Nanobody substitutions against a staphylococcal PTS EIIA protein

The target was a PTS EIIA type-2 domain-containing protein from Staphylococcus, possibly a single domain of it. The site combined helical surface with neighbouring strands and loops. The structures and binding effects here were computed, and experiments might show otherwise.

Target sequence: MKKIINDYATNKLTLAEVTEELVELLESNGVLKENNTFIKDVHSRSEQGDLEIYPAVYLPHLKQSYINTSQIIVITRSTDIAIQHKQHFELIIFVVVAMDVSEEAQTYIRNFIKSLADEAYIQKLITKGAM

Starting nanobody: QVQLQESGGGLVQAGGSLRLSCAASGNISGIVIMGWYRQAPGKERELVAGISRGGSTKYADSVKGRFTISRDNAKNTVYLQMNSLKPEDTAVYYCAVFYLGDDYDIEIALYWGQGTQVTVSS

Structure prediction before any mutation:
């Protein structure tokens, strides 16, 4: 069974930089088609504040035809750095959903999103990731 | 599917207090997180505070210790108690809900109120 949730540690400081790094990985792994608008779609939503679910905690979520495989990618920083400005993050969680998402994946993702209502779980993700 | 009604804004002197309220109605079962955002002229909208259905809270660093978010689940109402107000708190304050739909598709939506003006004079 392919794993739906994955951890990714980054040394990038901003959502935009992380998005650029992640798109390359997801294209190379076949999760995204190469001719996609992933960066644009994330940027557009972030300009409107749509992605920040708690201060410095972001949930970029997309369901698009260019997504081949549904996944949750939990982005943590390579080092623990206190976030002092909006350009920094404590946690970014990408949720990418294929148009033909399976019932199993849909149930998993919905339950994961519900668990984000618990800040203790958010803090666990920040310090230890999903695994 | 969710309607939000804010109240409680106004003009106040620095050091003063205001309490904002936001009542949610409609299909409220999908609400995961309620929060308050603010937008000052010429600036991006920023999340000030969030509160989950279970009562977990998180604050922007700029308001920690001065603002308190709370929630009355029976009334589906979220409150923002703003104390020790500063001129830099001047903004339009928006209530918002982070909503997960009940259908078979994963649908995540952010619903906004109309906004309420808070002005802090020096």
């Amino acid at each position: 069974m392919k794993k739906i949730i994955n951890d990714y540690a980054t040394n990038k400081l901003t959502l935009a930089e992380v998005t650029e790094e992640l798109v390359e990985l997801l294209e190379s792994n076949g999760v995204l088609k190469e001719n996609n608008t992933f960066i644009k779609d994330v940027h557009s939503r972030s300009e409107q504040g749509d992605l920040e679910i708690y201060p410095a905690v972001y949930l970029p979520h997309l369901k698009q035809s260019y997504i081949n495989t549904s996944q949750i990618i939990v982005i943590t920083r390579s080092t623990d750095i206190a976030i002092q400005h909006k350009q920094h993050f404590e946690l970014i969680i990408f949720v990418v959903v294929a148009m033909d998402v399976s019932e199993e994946a849909q149930t998993y993702i919905r339950n994961f999103i519900k668990s984000l209502a618990d800040e203790a779980y958010i803090q666990k993700l920040i310090t230890k990731g999903a695994m | 599917q969710v309607q939000l009604q804010e109240s409680g804004g106004g003009l106040v002197q620095a050091g003063g207090s205001l309490r904002l309220s936001c009542a949610a109605s409609g299909n409220i079962s999908g609400i995961v997180i309620m929060g308050w955002y603010r937008q000052a002229p010429g600036k991006e909208r920023e999340l000030v505070a969030g509160i989950s259905r279970g009562g977990s809270t998180k604050y922007a660093d700029s308001v920690k210790g001065r603002f308190t978010i709370s929630r009355d689940n029976a009334k589906n109402t979220v409150y923002l108690q703003m104390n020790s107000l500063k001129p830099e708190d001047t903004a339009v304050y928006y209530c918002a809900v982070f909503y997960l739909g009940d259908d078979y598709d994963i649908e995540i939506a952010l619903y906004w109120g109309q906004g309420t003006q808070v002005t802090v004079s020096s």

Numbering ran sequentially along each chain, with no antibody scheme. The nanobody's CDR2 and framework lay against the target's Glu52–Val57 loop, while CDR3 reached His61, Lys63 and the Gln106–Ala117 helix. Each variant was made from, and compared with, the best design so far, called the working design. Substituted residues always belong to the binder.

The first variant combined Ser52Asn and Tyr59Phe in CDR2. Ser52 hydrogen-bonded to the backbone of the target's Ala117, and Tyr59 grazed its Pro55. The pair lowered predicted affinity and was dropped. No reliable pose emerged; a longer polar side chain may have fitted poorly against Ala117.

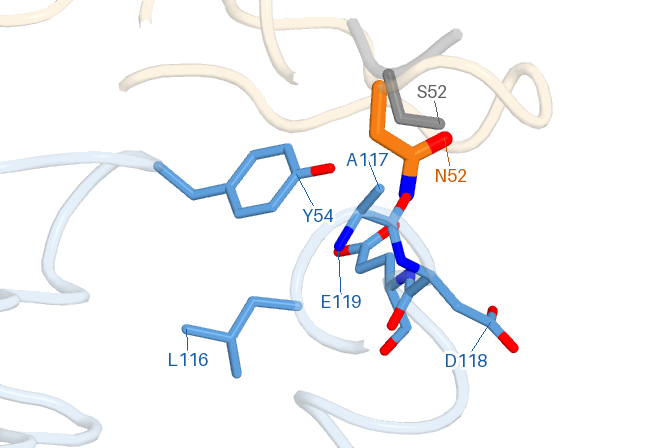
Ser52Asn laid onto the earlier pose near Tyr54 and Ala117, with the old side chain gray, the new one orange and target residues blue. These views use one predicted model apiece and draw its polar contacts as dashes; the description keeps to bonds found in a majority of the models.

Ile33Ala and Lys58Asn came next. Ile33 rested on the target's Ile53 and Tyr54, while Lys58 lay along its Tyr54, Pro55 and Val57 and formed a salt bridge with Glu90. This variant was expected to bind less tightly than the working design. Its placement was uncertain, but shortening both residues probably sacrificed packing as well as the charge pair.

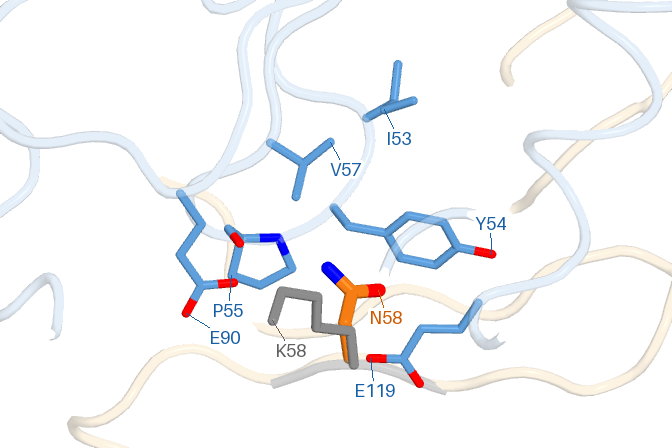
Lys58Asn laid onto the earlier pose near the target's Tyr54, Pro55 and Glu90.

In CDR3, Leu100Phe was paired with Asp103Gly. Leu100 sat against the target's Arg110, Ile113 and Lys114, and Asp103 brushed Arg110. The pair was predicted to be affinity-lowering and gave no dependable pose. The ring may have crowded the helix, or glycine may have loosened the loop.

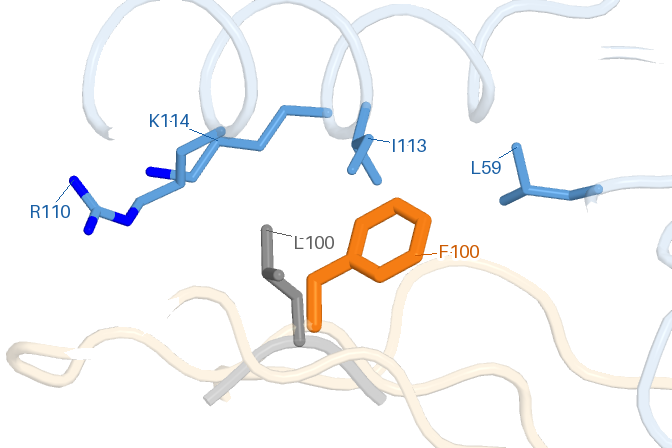
Leu100Phe beside the target's Arg110, Ile113 and Lys114.

Ile51Val and Ser56Thr altered a residue that skimmed the target's Tyr54 and one that lay against its Glu119. In the model, they seemed to hurt binding. The complex could not be placed with confidence, and the contacts did not explain why such small changes mattered.

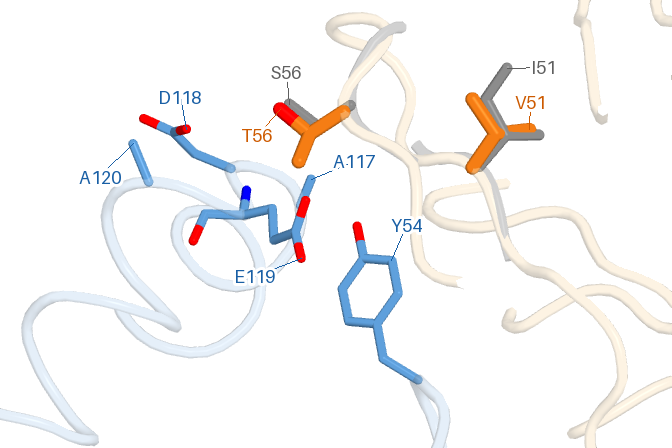
Ser56Thr and Ile51Val laid onto the earlier pose near the target's Tyr54 and Glu119.

Asp103Glu and Tyr104Phe followed. Asp103 was at the edge of the target's Arg110, and Tyr104 hydrogen-bonded through its backbone to the target's Gln106. The working design remained the better predicted binder. No firm pose resulted. Since phenylalanine could keep a backbone bond, an effect on loop shape was one possible cause.

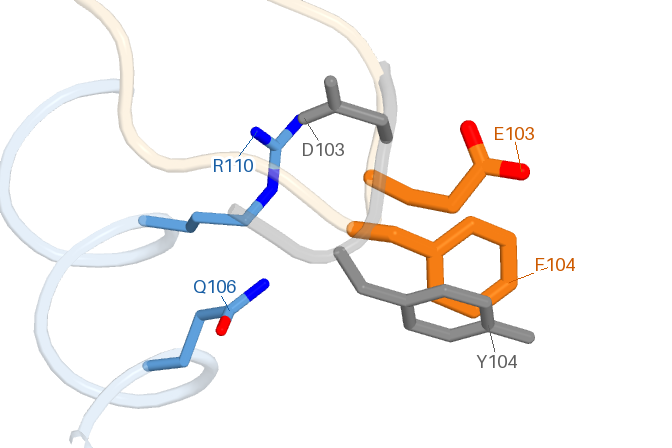
Tyr104Phe and Asp103Glu near the target's Gln106 and Arg110.

Asp105Asn changed the salt-bridge partner of the target's Lys63. Alone, it lowered predicted affinity and left the pose unresolved. Asparagine is about the size of aspartate but neutral, which suggested that the charge mattered.

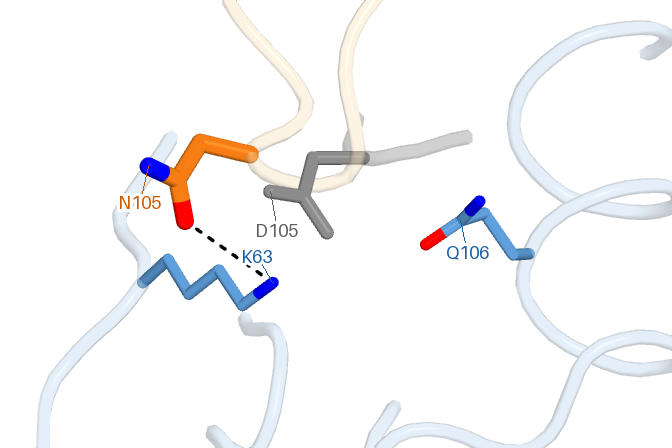
Asp105Asn near the target's Lys63 and Gln106.

Arg53Ser replaced a CDR2 residue with no consistent target contact. The variant was expected to bind about as well as the working design and was not retained. Serine made no lasting contact either, so there was probably little to gain or lose.

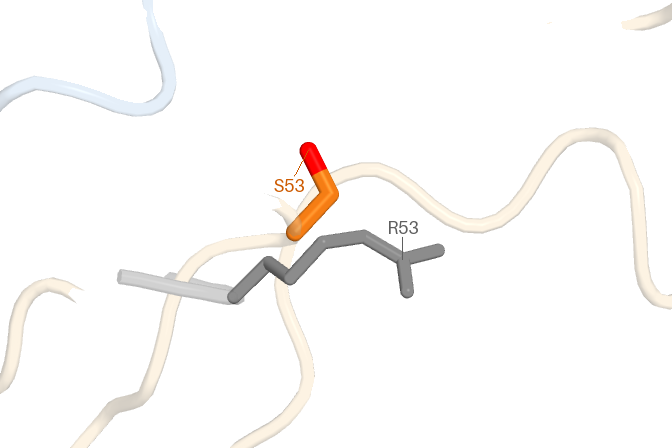
Arg53Ser, with no target residue close enough to be drawn.

Lys58Arg returned to the lysine spanning the target's Tyr54, Pro55, Val57 and Glu90. It was predicted to be affinity-enhancing and entered the working design. Arginine kept the Glu90 salt bridge and the packing on Tyr54 and Val57. Its broad, flat guanidinium group may have suited this mixed aromatic and acidic patch better than lysine's amine.

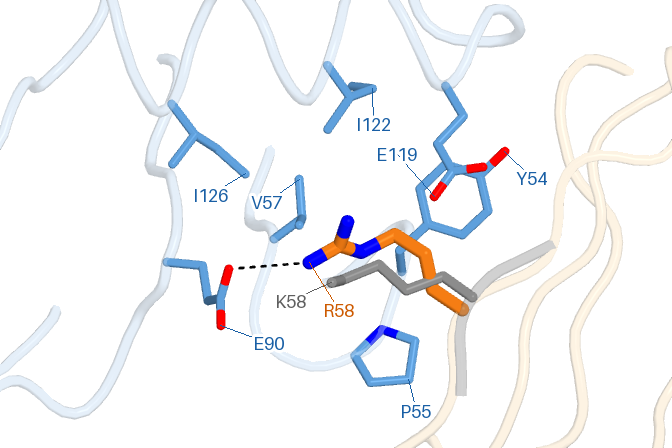
Lys58Arg near the target's Tyr54, Val57, Glu90 and Glu119.

Gly54Leu and Glu107Leu changed residues in CDR2 and CDR3 that had no regular contact with the target. Together they seemed to help modelled binding, and both were carried forward. Leu54 settled on the target's Ala117 and Asp118, and Leu107 on its His61, Leu62 and Lys63. The binder's Ser56 also gained a hydrogen bond to the Ala117 backbone. Extra buried surface was a likely reason, though neither leucine was tested alone.

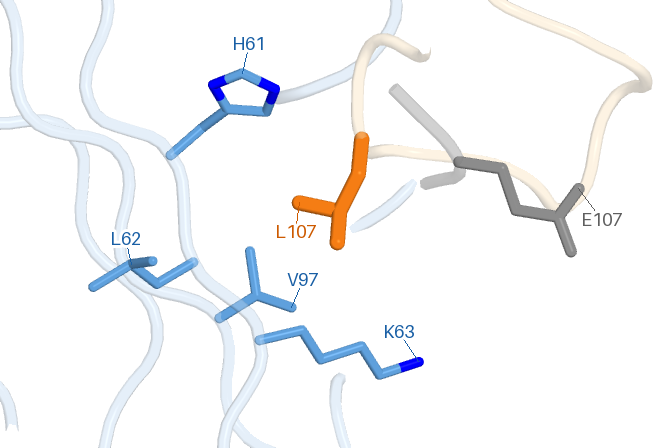
Glu107Leu beside the target's His61, Leu62 and Lys63.

Gly50Asp was combined with Leu100Val. Gly50 lay just within reach of the target's Tyr54 and Pro55, and Leu100 leaned on its Arg110, Ile113 and Lys114. The working design remained by far the better predicted binder, and the variant had no trustworthy pose. Aspartate may have forced a charge into a tight space, while valine may have fallen short of the helix.

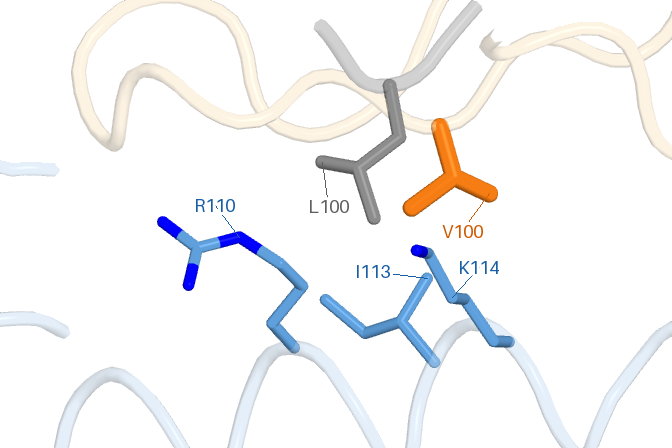
Leu100Val beside the target's Arg110, Ile113 and Lys114.

Leu110Asp replaced a CDR3 leucine resting on the target's Asp50. It raised predicted affinity and was kept. The contacts did not explain this well: the new aspartate sat near the like-charged Asp50, and the binder's Asp102 lost a backbone hydrogen bond to the target's Arg110. The binder's Phe98 and Tyr104 did gain packing on the target's Leu59 and Gln106, respectively, so CDR3 may have resettled.

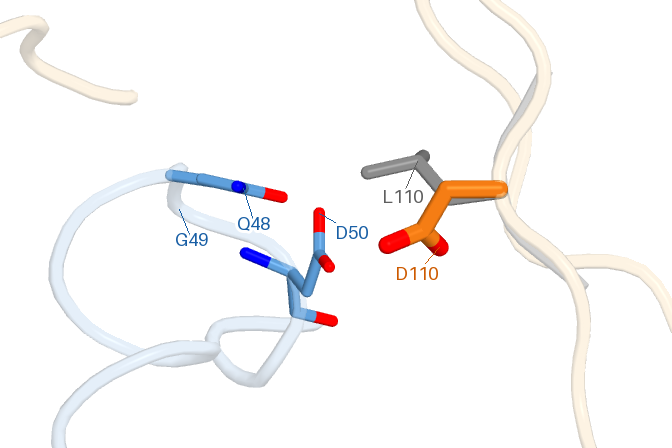
Leu110Asp near the target's Gln48, Gly49 and Asp50.

Ser52Val and Phe98Leu were tried together. Ser52 was hydrogen-bonded to the backbone of the target's Ala117, and Phe98 covered its Ile53 and Leu59. This variant was expected to bind far more tightly and became the working design. Val52 nestled against the target's Tyr54 and Ala117, while Leu98 kept both of phenylalanine's partners. Elsewhere on the binder, Val32 reached the target's Leu116, and Leu54 and Arg58 hydrogen-bonded to the backbones of Ala117 and Pro55, respectively, although Ser56 lost its hydrogen bonds. A snugger nonpolar fit was plausible, but the two contributions could not be separated.

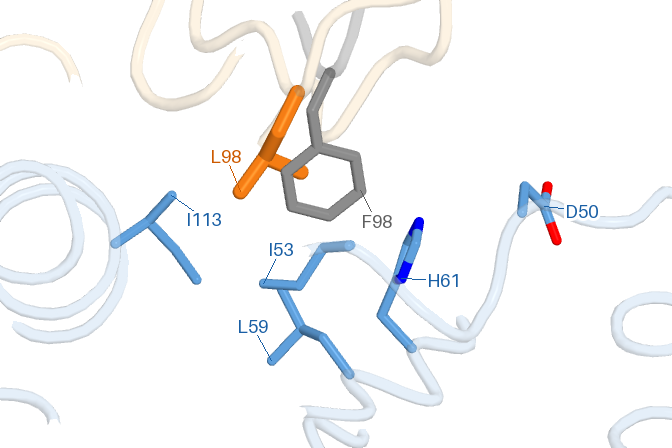
Phe98Leu among the target's Ile53, Leu59 and His61.

Tyr59Phe was then paired with Ile108Phe. Tyr59 only grazed the target's Pro55, while Ile108 lay on its His61 and Ile113 and made a backbone hydrogen bond to His61. The pair was predicted to be affinity-preserving and was not adopted. Phe108 reached the target's Val95 but lacked that hydrogen bond, and the binder's Leu98 lost contact with the target's Ile53. Gains and losses may have cancelled.

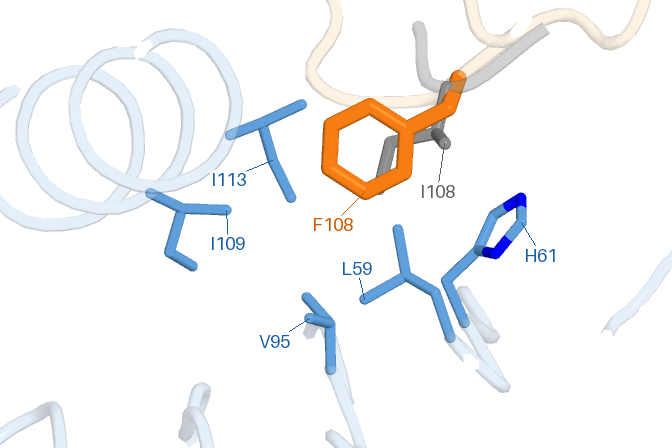
Ile108Phe among the target's His61, Val95 and Ile113.

Ile33Gly accompanied Leu54Phe. Ile33 covered the target's Ile53 and Tyr54, and Leu54 lay on its Ala117 and Asp118, with a backbone hydrogen bond to Ala117. The pair seemed to hurt modelled binding badly, leaving no credible pose. As with alanine earlier, trimming Ile33 may have opened a cavity, though the ring at 54 could also have contributed.

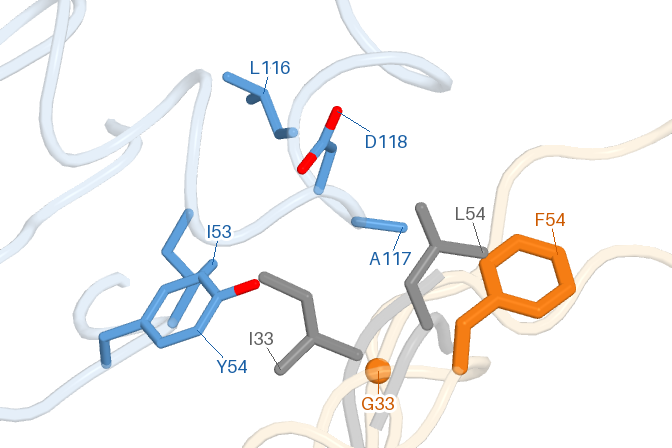
Leu54Phe and Ile33Gly near the target's Ile53, Tyr54, Ala117 and Asp118.

Tyr59Asp put a charge in place of the tyrosine on the fringe of the target's Pro55. It roughly matched the working design in predicted binding and was set aside. Aspartate stayed just as peripheral, and the binder's Glu44 came near the target's like-charged Glu47. Position 59 appeared tolerant, making Ser52Asn the likelier cause of the first variant's decline.

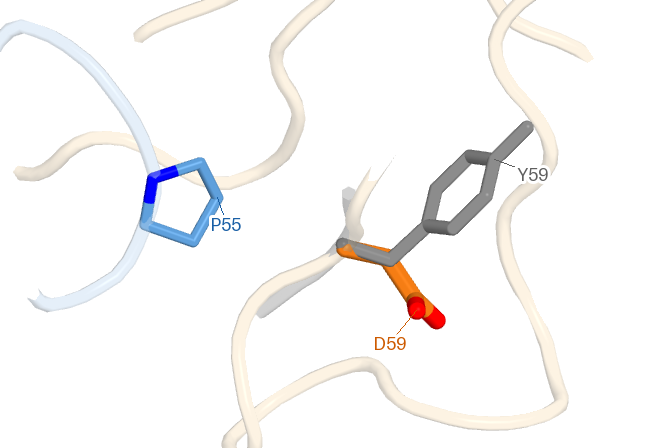
Tyr59Asp near the target's Pro55.

Leu98Gln was combined with the reversion Asp110Leu. Leu98 sat on the target's Ile53 and Leu59, and Asp110, still near its Asp50, by now formed a salt bridge with its Arg45. The variant was expected to bind far less tightly and could not be placed reliably. A polar amide on a hydrophobic patch and the loss of the charge pair were both plausible causes.

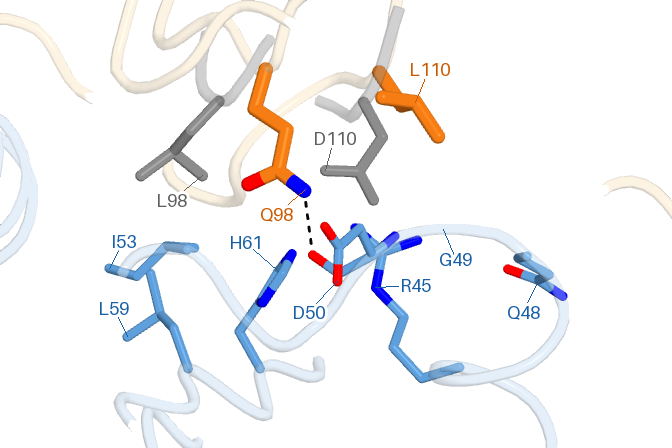
Leu98Gln and Asp110Leu near the target's Arg45, Asp50, Ile53 and Leu59.

Asp103Val changed a residue whose backbone now hydrogen-bonded to the target's Arg110. Alone, it was predicted to be strongly affinity-lowering. Valine only skimmed the target's Gln106 and Arg110. The binder's Val32 lost the target's Leu116 and Ala117, and its Ile33 lost Tyr54, while its framework gained contacts with Gly49 and Glu52. Aspartate may have held CDR3 in a shape that seated the whole nanobody, which would also fit the glycine and glutamate variants.

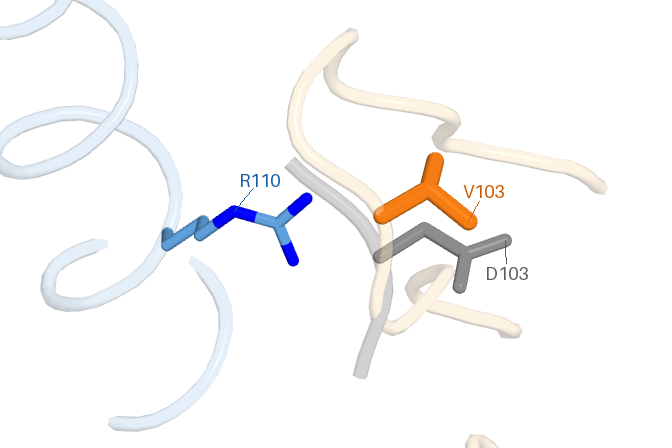
Asp103Val near the target's Arg110.

The best design overall carried Ser52Val, Gly54Leu, Lys58Arg, Phe98Leu, Glu107Leu and Leu110Asp. It had a confidently modelled interface and was predicted to bind far better than the starting nanobody.

Final nanobody: QVQLQESGGGLVQAGGSLRLSCAASGNISGIVIMGWYRQAPGKERELVAGIVRLGSTRYADSVKGRFTISRDNAKNTVYLQMNSLKPEDTAVYYCAVLYLGDDYDILIADYWGQGTQVTVSS

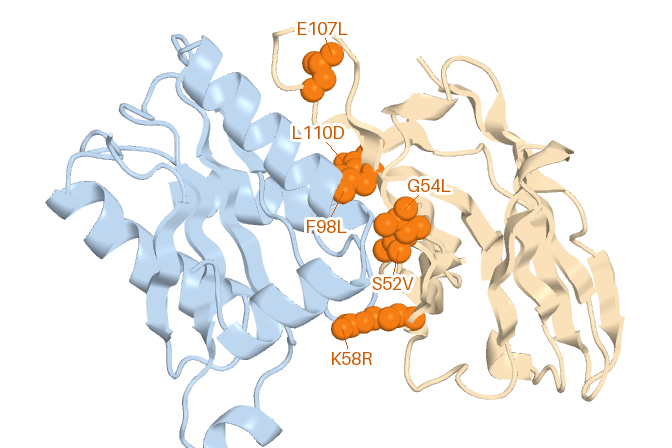
The whole final complex, with the target pale blue, the binder pale orange and side chains that differ from the start as orange spheres.

The predictions favored aliphatic side chains over the target's nonpolar patches: Ile33 and Leu98 at Ile53, Val52 and Leu54 at Ala117, and Leu100 at Ile113. Most of that evidence came from paired substitutions, and the role of the binder's Leu107 was uncertain because its contacts did not persist in the final model. The binder's Val32, Leu47, Ile106 and Ile108 supplied further packing.

Single substitutions gave firmer support to the binder's charged positions. The models favored arginine at 58, facing the target's Glu90 and Glu119, and aspartate at 103, 105 and 110, near the target's Arg110, Lys63 and Arg45, respectively. Positions 53 and 59 tolerated change. The predictions argued against neutralizing Asp105 or replacing Asp103 and, less directly, against shrinking Ile33, resizing Leu100, putting a charge at 50 or placing polar amides at 52, 58 and 98.